The target was a bacterial acyl-CoA thioesterase with the sequence: MSEKRVVETALRARYAETDAMGIVYHANYIVWFEVGRGEYMRRIGGDYAEWEAQGIFLPVAEVWARFPAPARYGDVVKVRTWVEEVRSRGVTFGYEVAKDDQILATGWTKHVCVDAEGRVRTLPPKLREILRGEG

The starting design was a 70-residue minibinder: GRELYLRFSLKFNKQSFRVYKEFKEKNGGLKSFKKRSERREYLLSMIRKHGIHDDLQVRIVAEIILYKFQ

Predicted complex (target, then binder):
Amino acid sequence: MSEKRVVETALRARYAETDAMGIVYHANYIVWFEVGRGEYMRRIGGDYAEWEAQGIFLPVAEVWARFPAPARYGDVVKVRTWVEEVRSRGVTFGYEVAKDDQILATGWTKHVCVDAEGRVRTLPPKLREILRGEG
Amino acid sequence: GRELYLRFSLKFNKQSFRVYKEFKEKNGGLKSFKKRSERREYLLSMIRKHGIHDDLQVRIVAEIILYKFQ
């Protein structure tokens, strides 16, 4: 059985994140994904800031999400983040946003590794090991 | 059910990073903004000045930056 590291981040839905009816905007889940991804990276020793200081960047290239149920102002949600796939020049993160046992959103983000000039490059071996849970 | 799919160019990502840097510099030196709405409007205008015009993309960039500086 393959084992996936899942990092869980608790967030509270804020008024500014909701429409006039108190429902969280779909675009705001992308923000929540970014928050969860940042926490994931910090916990595995792959802090973005440290890699960016070395000229290694992981900009987002694609995002997909489904929204089976809405989050509302004041909800406390859990953002679950994991690495879905590691490729030579990129990484895919998976996400699940839940309120208690109810799934509010699921999705993924695909990232491409680039240098400081924005040229696509391979993931440094150490970063690849970290993302695969080997480091 | 409802879905969202977005593709982000390298140009978009570079633009977003430039907005973040500029806002961080000015927000750190401009903490005297009187209201959150003024800061938000300033950020929105900055995002568009940097060439990001799609409403969904503008919202995503703005919310990420505002979350980082709350």
């Amino acid at each position: 059985m393959s084992e996936k590291r899942v990092v869980e981040t608790a967030l509270r839905a804020r008024y500014a994140e909701t429409d006039a009816m108190g429902i969280v905007y779909h675009a705001n889940y992308i923000v929540w994904f970014e928050v969860g991804r940042g926490e994931y990276m910090r916990r595995i020793g792959g802090d973005y800031a440290e890699w960016e200081a070395q000229g290694i960047f992981l900009p987002v290239a694609e995002v997909w999400a489904r929204f089976p149920a809405p989050a509302r102002y004041g909800d406390v949600v859990k953002v679950r983040t994991w690495v879905e796939e590691v490729r030579s020049r990129g990484v895919t993160f998976g996400y699940e946003v839940a309120k208690d046992d109810q799934i509010l959103a699921t999705g993924w983000t695909k990232h491409v590794c680039v240098d400081a000039e924005g040229r696509v490059r391979t993931l440094p071996p150490k970063l690849r090991e970290i993302l695969r849970g080997e480091g | 059910g409802r879905e969202l799919y977005l593709r982000f160019s390298l140009k978009f990502n570079k633009q977003s990073f430039r907005v973040y840097k500029e806002f961080k510099e000015k927000n750190g030196g401009l903490k005297s903004f009187k209201k959150r709405s003024e800061r938000r409007e300033y950020l929105l205008s900055m995002i568009r000045k940097h060439g990001i015009h799609d409403d969904l993309q503008v919202r995503i960039v703005a919310e990420i930056i505002l979350y980082k500086f709350q």

All structures and outcomes were computed predictions, and none was tested experimentally.

The site combined an exposed strand edge with a neighbouring helix. The binder's first strand paired with the target through backbone hydrogen bonds from R2, L4, L6 and F8 to target F67, A65, V63 and A61, respectively. Its third helix lay against target A27, I30, V31, E34 and V35, while its first helix reached the loop at target P59 and V60. Each candidate was made from and compared with the best design so far, termed the reference. All mutations were in the binder.

Judged against the starting reference, I60F conferred diminished predicted binding. In the third helix, isoleucine had rested on target A27 and I30. Phenylalanine kept only I30, and binder R59 also lost contact with target A27, suggesting that the ring fitted poorly between the helices. I60 was retained.

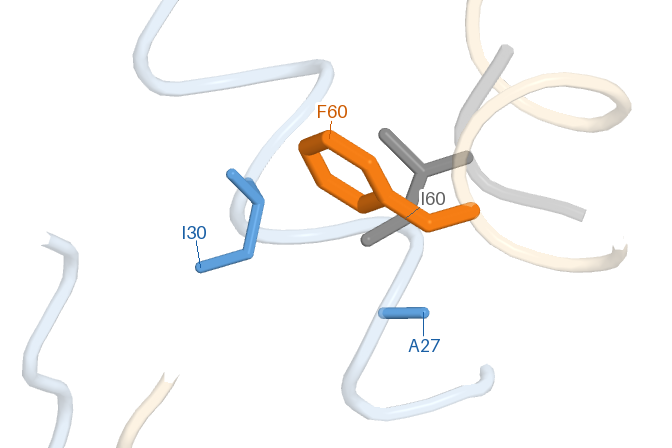
Binder I60F beside target A27 and I30, with the old side chain gray, the new one orange and target residues blue. These views use one predicted model apiece and draw its polar contacts as dashes; the description keeps to bonds found in a majority of the models.

As a variant of the reference, L4F was predicted to be a weaker binder and was discarded. Both residues maintained the strand pairing and touched target I30 and F67. However, binder R59 lost target A27 and binder I60 lost target I30, so the larger side chain may have displaced the third helix.

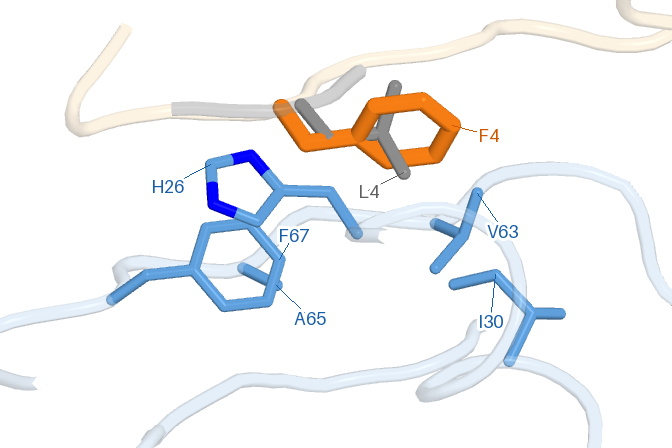
Binder L4F with target H26, I30, V63, A65 and F67.

Together, R2Y, Y5M, L6S and R7I greatly weakened predicted binding and were dropped. In the reference strand, R2 had touched target H26, and Y5 had hydrogen-bonded to target E62 while lying against W64 and W108. The candidate could not be placed reliably on the target, leaving its contacts and the responsible mutations unknown.

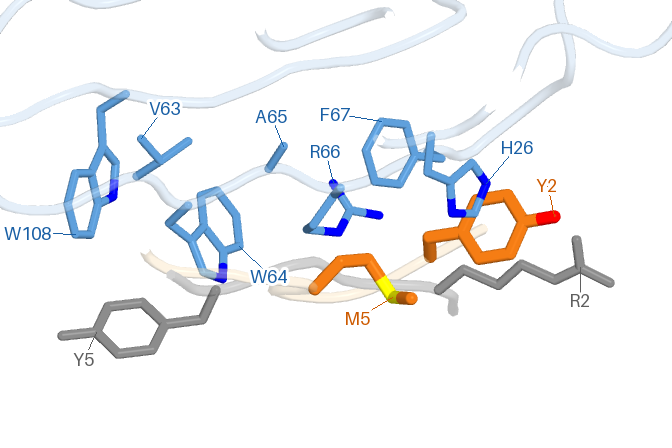
Binder Y5M and R2Y laid onto the earlier pose, near target H26, W64, F67 and W108.

L6V was evaluated for its effect on binding, and the prediction was unfavorable. The backbone bond to target V63 persisted, and binder L4 gained target H26, but binder K14 lost its hydrogen bond to target E117 and binder I64 lost target V31. The shorter side chain may have altered how the binder sat. Leucine stayed.

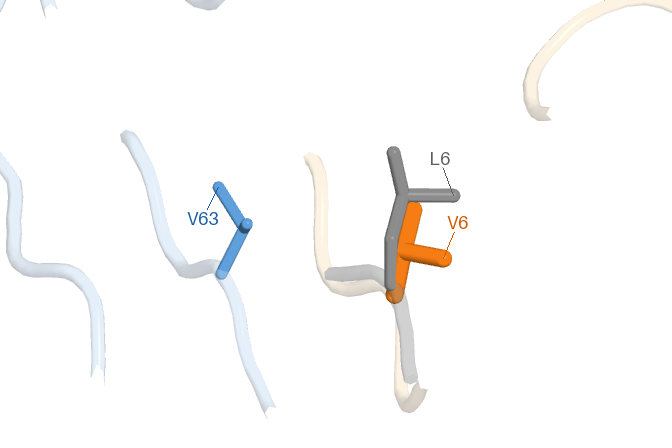
Binder L6V beside target V63.

For L4I, F8L, R59D and I64R together, the computed outcome was positive for binding, and this candidate became the reference. In the strand, I4 preserved the leucine's contacts, while L8 kept its backbone pairing but packed only against target V60. In the third helix, D59 gave up target Y25 and merely grazed A27. Binder R64 formed a salt bridge with target E34, replacing the one from binder K68. A positive charge plausibly suited that acidic neighbour, although this comparison isolated no single mutation.

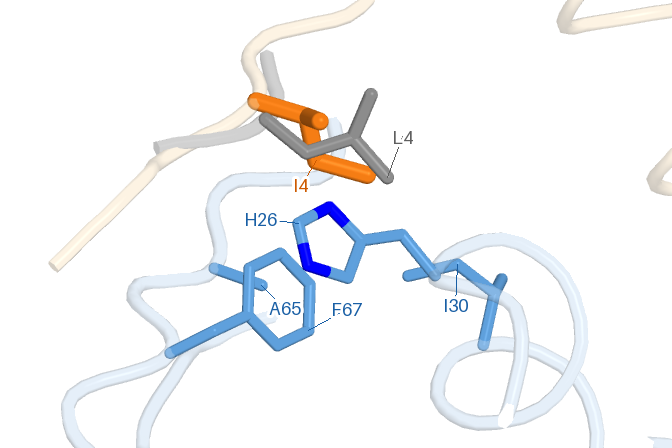
Binder L4I with target H26, I30, A65 and F67.

Under N13W, predicted binding improved, and the mutation was carried forward. Like asparagine, this first-helix tryptophan touched target P59 and hydrogen-bonded to the V60 backbone, but it also packed against V60. Binder L10 gained target G118, and binder L56 gained target A27. The indole probably helped by adding nonpolar surface while still supplying a hydrogen-bond donor.

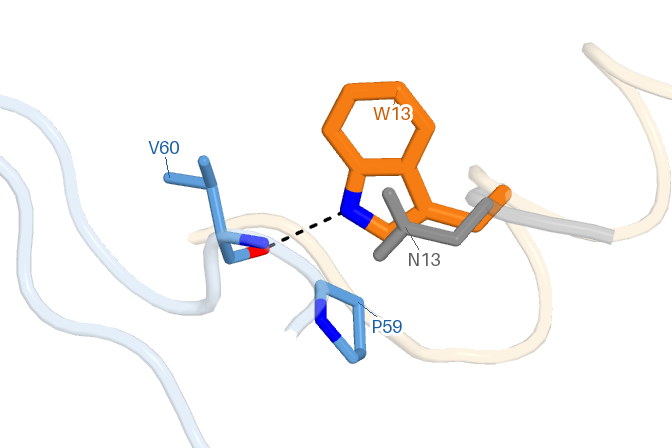
Binder N13W beside target P59 and V60.

Q70H had no appreciable effect on predicted binding and was not adopted. The terminal glutamine had packed against and hydrogen-bonded to target R14, whereas histidine made no lasting contact. Binder R2 gained target H26. The interaction at the chain end appeared dispensable.

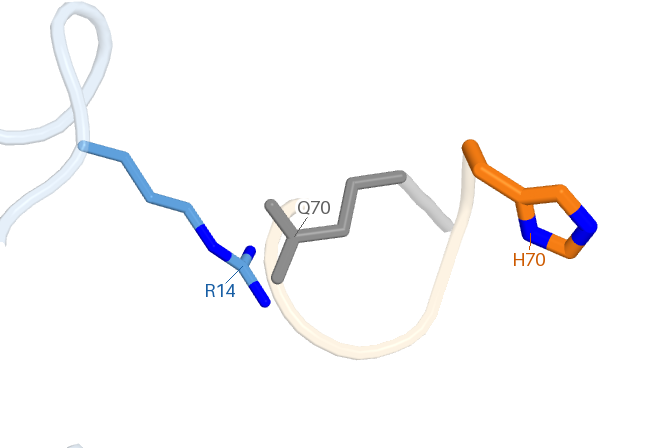
Binder Q70H beside target R14.

Judged against the reference, the reversion I4L conferred diminished predicted binding, so isoleucine remained. Both residues touched target I30 and F67, but leucine packed against V63 in place of A65. This isolated a benefit of I4 from the earlier combination, possibly because its beta-branched shape favored the strand and fitted this hydrophobic patch.

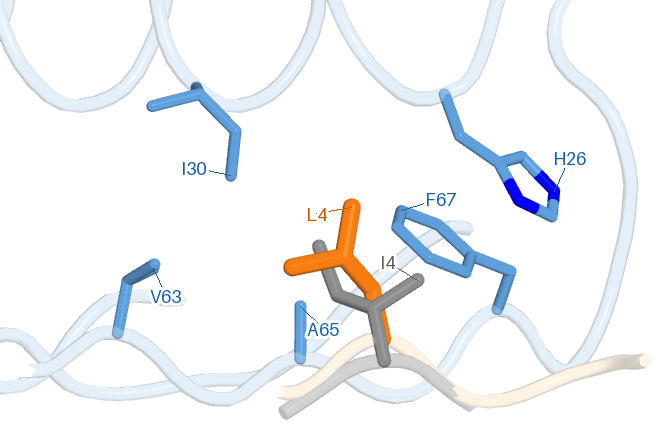
Binder I4L with target I30, V63, A65 and F67.

The S45D candidate was predicted to be about as effective a binder as the reference, which was kept. Neither residue at this second-helix position made sustained contact with the target, which probably explained why the added charge was tolerated.

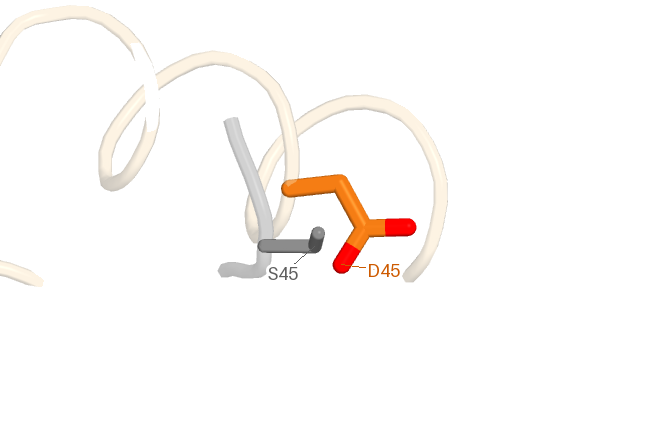
Binder S45D, with no target residue close enough to be drawn.

R36L was evaluated next, and the binding prediction was neutral, leaving arginine in place. Both side chains reached from the second helix to target A16. An aliphatic surface evidently sufficed for this contact, without a positive charge.

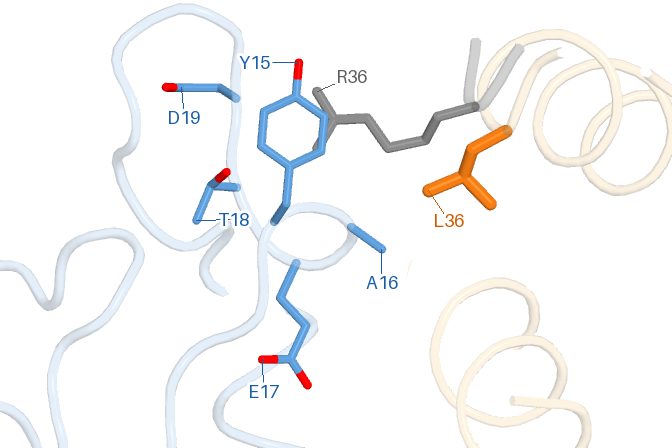
Binder R36L with target Y15, A16, E17, T18 and D19.

For L10M, the computed outcome was flat for binding. Methionine in the first helix preserved the leucine's contacts with target P59 and V114 but lost G118. Either hydrophobic side chain seemed adequate on this surface, and L10 was retained.

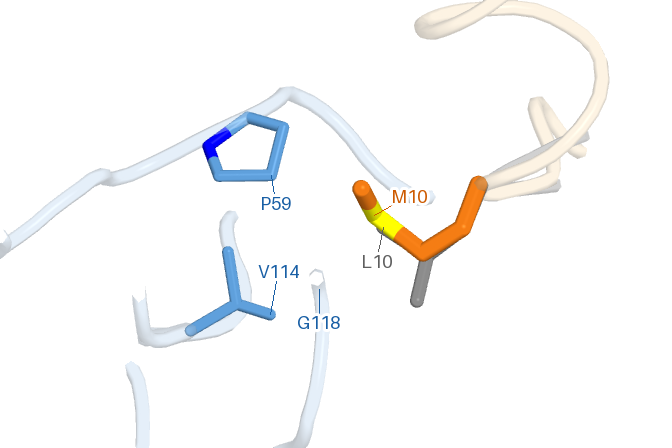
Binder L10M with target P59, V114 and G118.

Under I4D, predicted binding was severely impaired, and the mutation was rejected. Isoleucine had nestled among target I30, A65 and F67, whereas the aspartate candidate had no dependable bound arrangement. Burying a carboxylate among these nonpolar residues would be costly, and aspartate's low strand propensity may have added to the penalty.

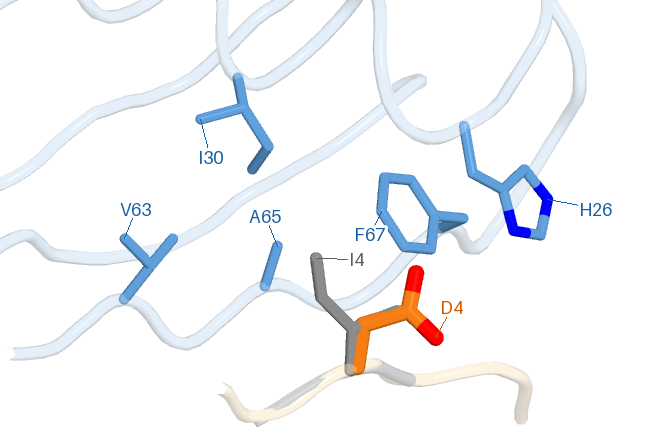
Binder I4D with target I30, V63, A65 and F67.

E63A improved predicted binding and entered the reference. The third-helix glutamate had touched target N28, while alanine sat against A27. Binder R36 exchanged its contact with target A16 for hydrogen bonds to T18 and the D19 backbone, and binder R2 gained target H26. Binder L10 and W13 lost target V114 and P59, respectively. A small, uncharged residue may have let the helices settle more comfortably against the target.

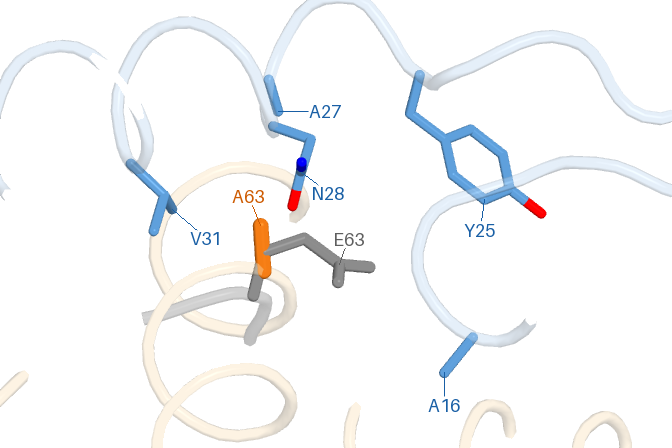
Binder E63A with target A16, Y25, A27, N28 and V31.

Judged against the new reference, E3D, L6F, W13Y and L66F together conferred greatly diminished predicted binding and were discarded. In the strand, D3 added target W64, and F6 added packing against target I30 and V63. Binder Y13 kept the hydrogen bond to target V60 but packed against P59 instead, and binder F66 rested on target A16. Meanwhile, binder L10, I60 and R64 lost target P59, I30 and V31, respectively. The added bulk may have disturbed existing packing, but no mutation could be blamed individually.

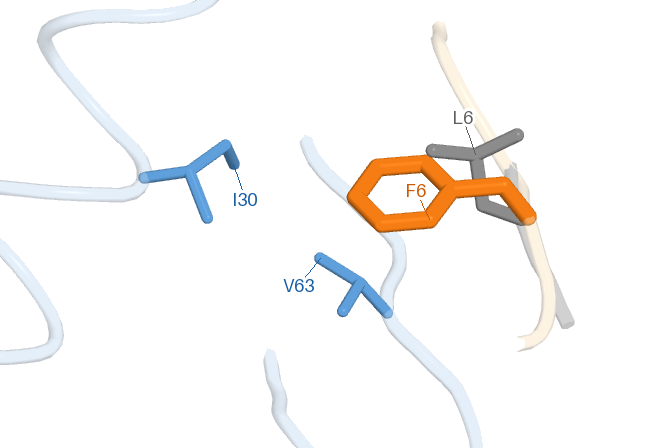
Binder L6F beside target I30 and V63.

As a variant of the reference, R36H was predicted to bind about equally well and was not adopted. Arginine had hydrogen-bonded to the backbone of target Y15, T18 and D19 and to the T18 side chain. Histidine touched target Y15 and A16 and bonded to the A16 backbone. The arginine network thus appeared replaceable and was unlikely to explain the E63A gain alone.

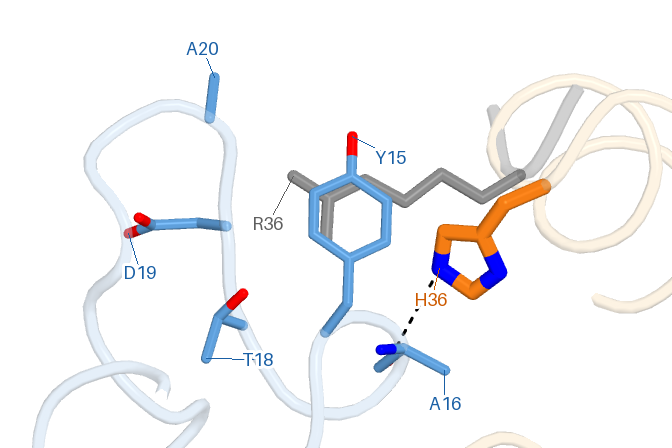
Binder R36H with target Y15, A16, T18, D19 and A20.

Y5H was evaluated for its effect on binding, and the prediction was neutral, so tyrosine stayed. Histidine preserved the hydrogen bond to target E62 and the packing against E62 and W64, but lost W108. Binder R7 gained a salt bridge with target E62. A smaller polar ring seemed sufficient, perhaps helped by that charge pair.

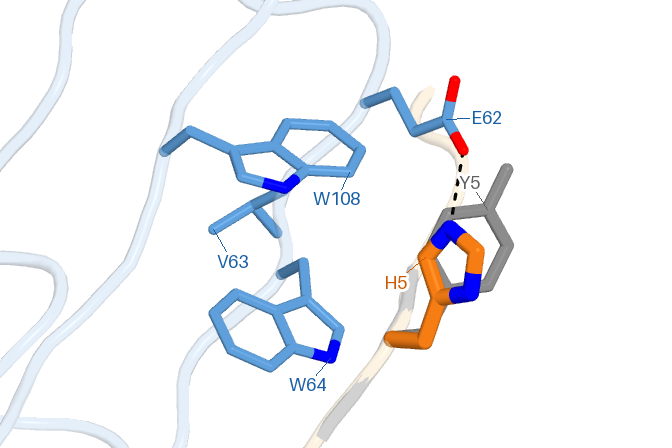
Binder Y5H with target E62, V63, W64 and W108.

For R2E, R40I, L56M and D59F together, the computed outcome was negative for binding, and the reference stood. Binder E2 kept the strand pairing and added a hydrogen bond to target H26, while position 40 in the second helix moved from target Y25 to E17. Binder M56 engaged target H26 and A27, and binder F59 reached target I23 and V24. However, binder R36 lost hydrogen bonds to target T18 and D19, and binder Q70 lost target R14. Similar losses had been tolerated earlier, so the contacts did not clearly explain the decline.

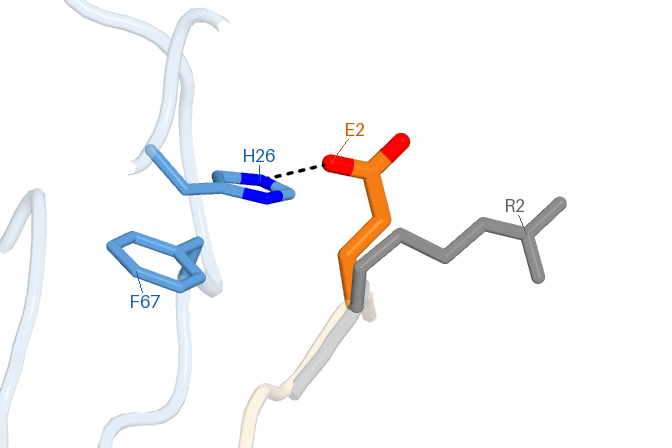
Binder R2E beside target H26 and F67.

Under the combination of R2K, L6M, W13N and Y67Q, predicted binding was impaired, and none was kept. Binder K2 and M6 preserved their predecessors' contacts. Binder N13 only brushed the target loop and lacked the V60 hydrogen bond, while Q67 in the third helix kept target V31 and V35 but lost R14. Binder I4 also lost packing against target A65, and binder R36 its bonds to target T18. The decline agreed with the earlier benefit of tryptophan, although the other mutations may have contributed.

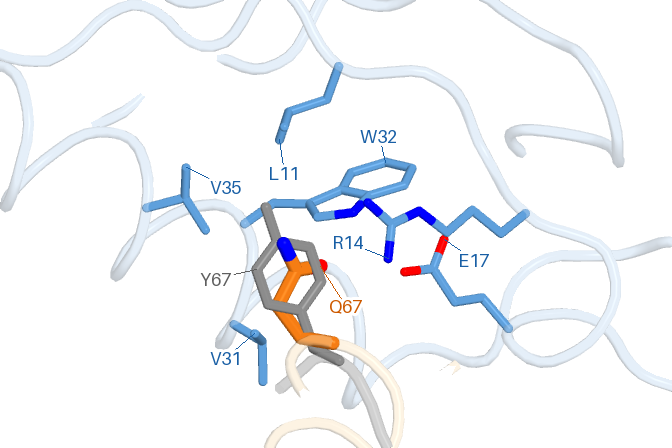
Binder Y67Q with target L11, R14, E17, V31, W32 and V35.

Together, Y5F, A63L, L66V and Y67E sharply weakened predicted binding and were rejected. Binder F5 kept the aromatic packing but, lacking a hydroxyl, lost the hydrogen bond to target E62. Binder L63 spread across target A27, N28 and V31, binder V66 made no stable contact, and binder E67 retained only target V35. In the first helix, L10 lost target P59 and G118, and W13 lost its bond to target V60 despite gaining other packing. Crowding at position 63 and a negative charge near target E34 were plausible causes that could not be separated.

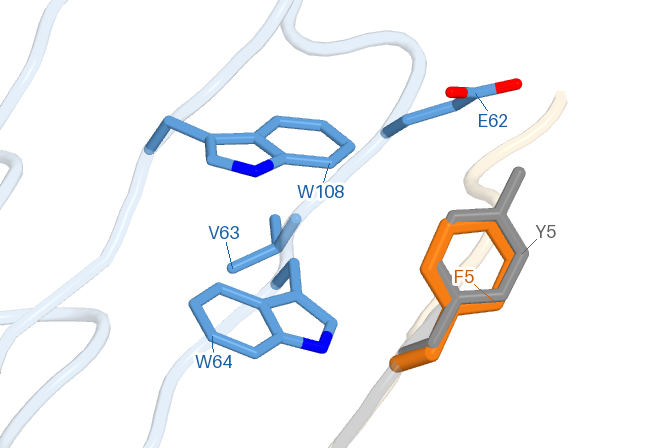
Binder Y5F with target E62, V63, W64 and W108.

The best design carried L4I, F8L, N13W, R59D, E63A and I64R. It had a confidently modelled interface and was predicted to bind far better than the starting design. Its sequence was: GREIYLRLSLKFWKQSFRVYKEFKEKNGGLKSFKKRSERREYLLSMIRKHGIHDDLQVDIVAARILYKFQ

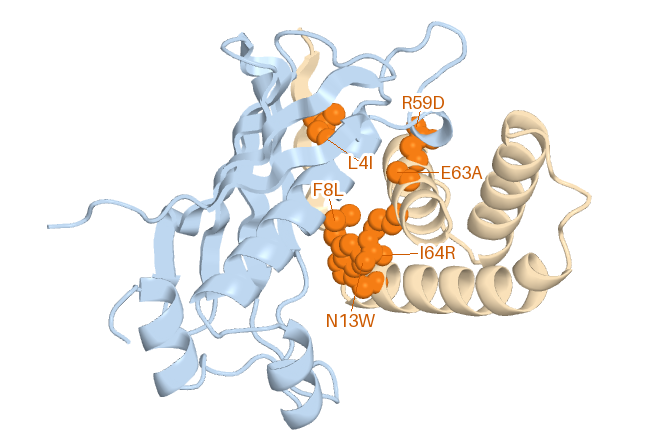
The final complex, with the target pale blue, the binder pale orange and side chains that differ from the start as orange spheres.

Overall, the predictions favored a binder strand paired with the target edge from A61 to F67, supported by helices packed alongside. In that strand, they favored isoleucine at position 4 against target I30, A65 and F67, and leucine over valine at position 6. A hydrogen-bonding ring, either tyrosine or histidine, served at position 5 beside target E62 and W64. In the helices, they favored tryptophan at position 13 against target V60, isoleucine at position 60 against target A27 and I30, and alanine at position 63 against target A27. The best design also placed binder R64 at target E34 and binder Y67 over target R14, V31 and V35, although neither position was varied alone. Binder positions 10, 36, 45 and 70 tolerated the substitutions tried. The predictions argued against a negative charge at position 4, phenylalanine at positions 4 or 60, and combinations that gained new contacts at the expense of established packing.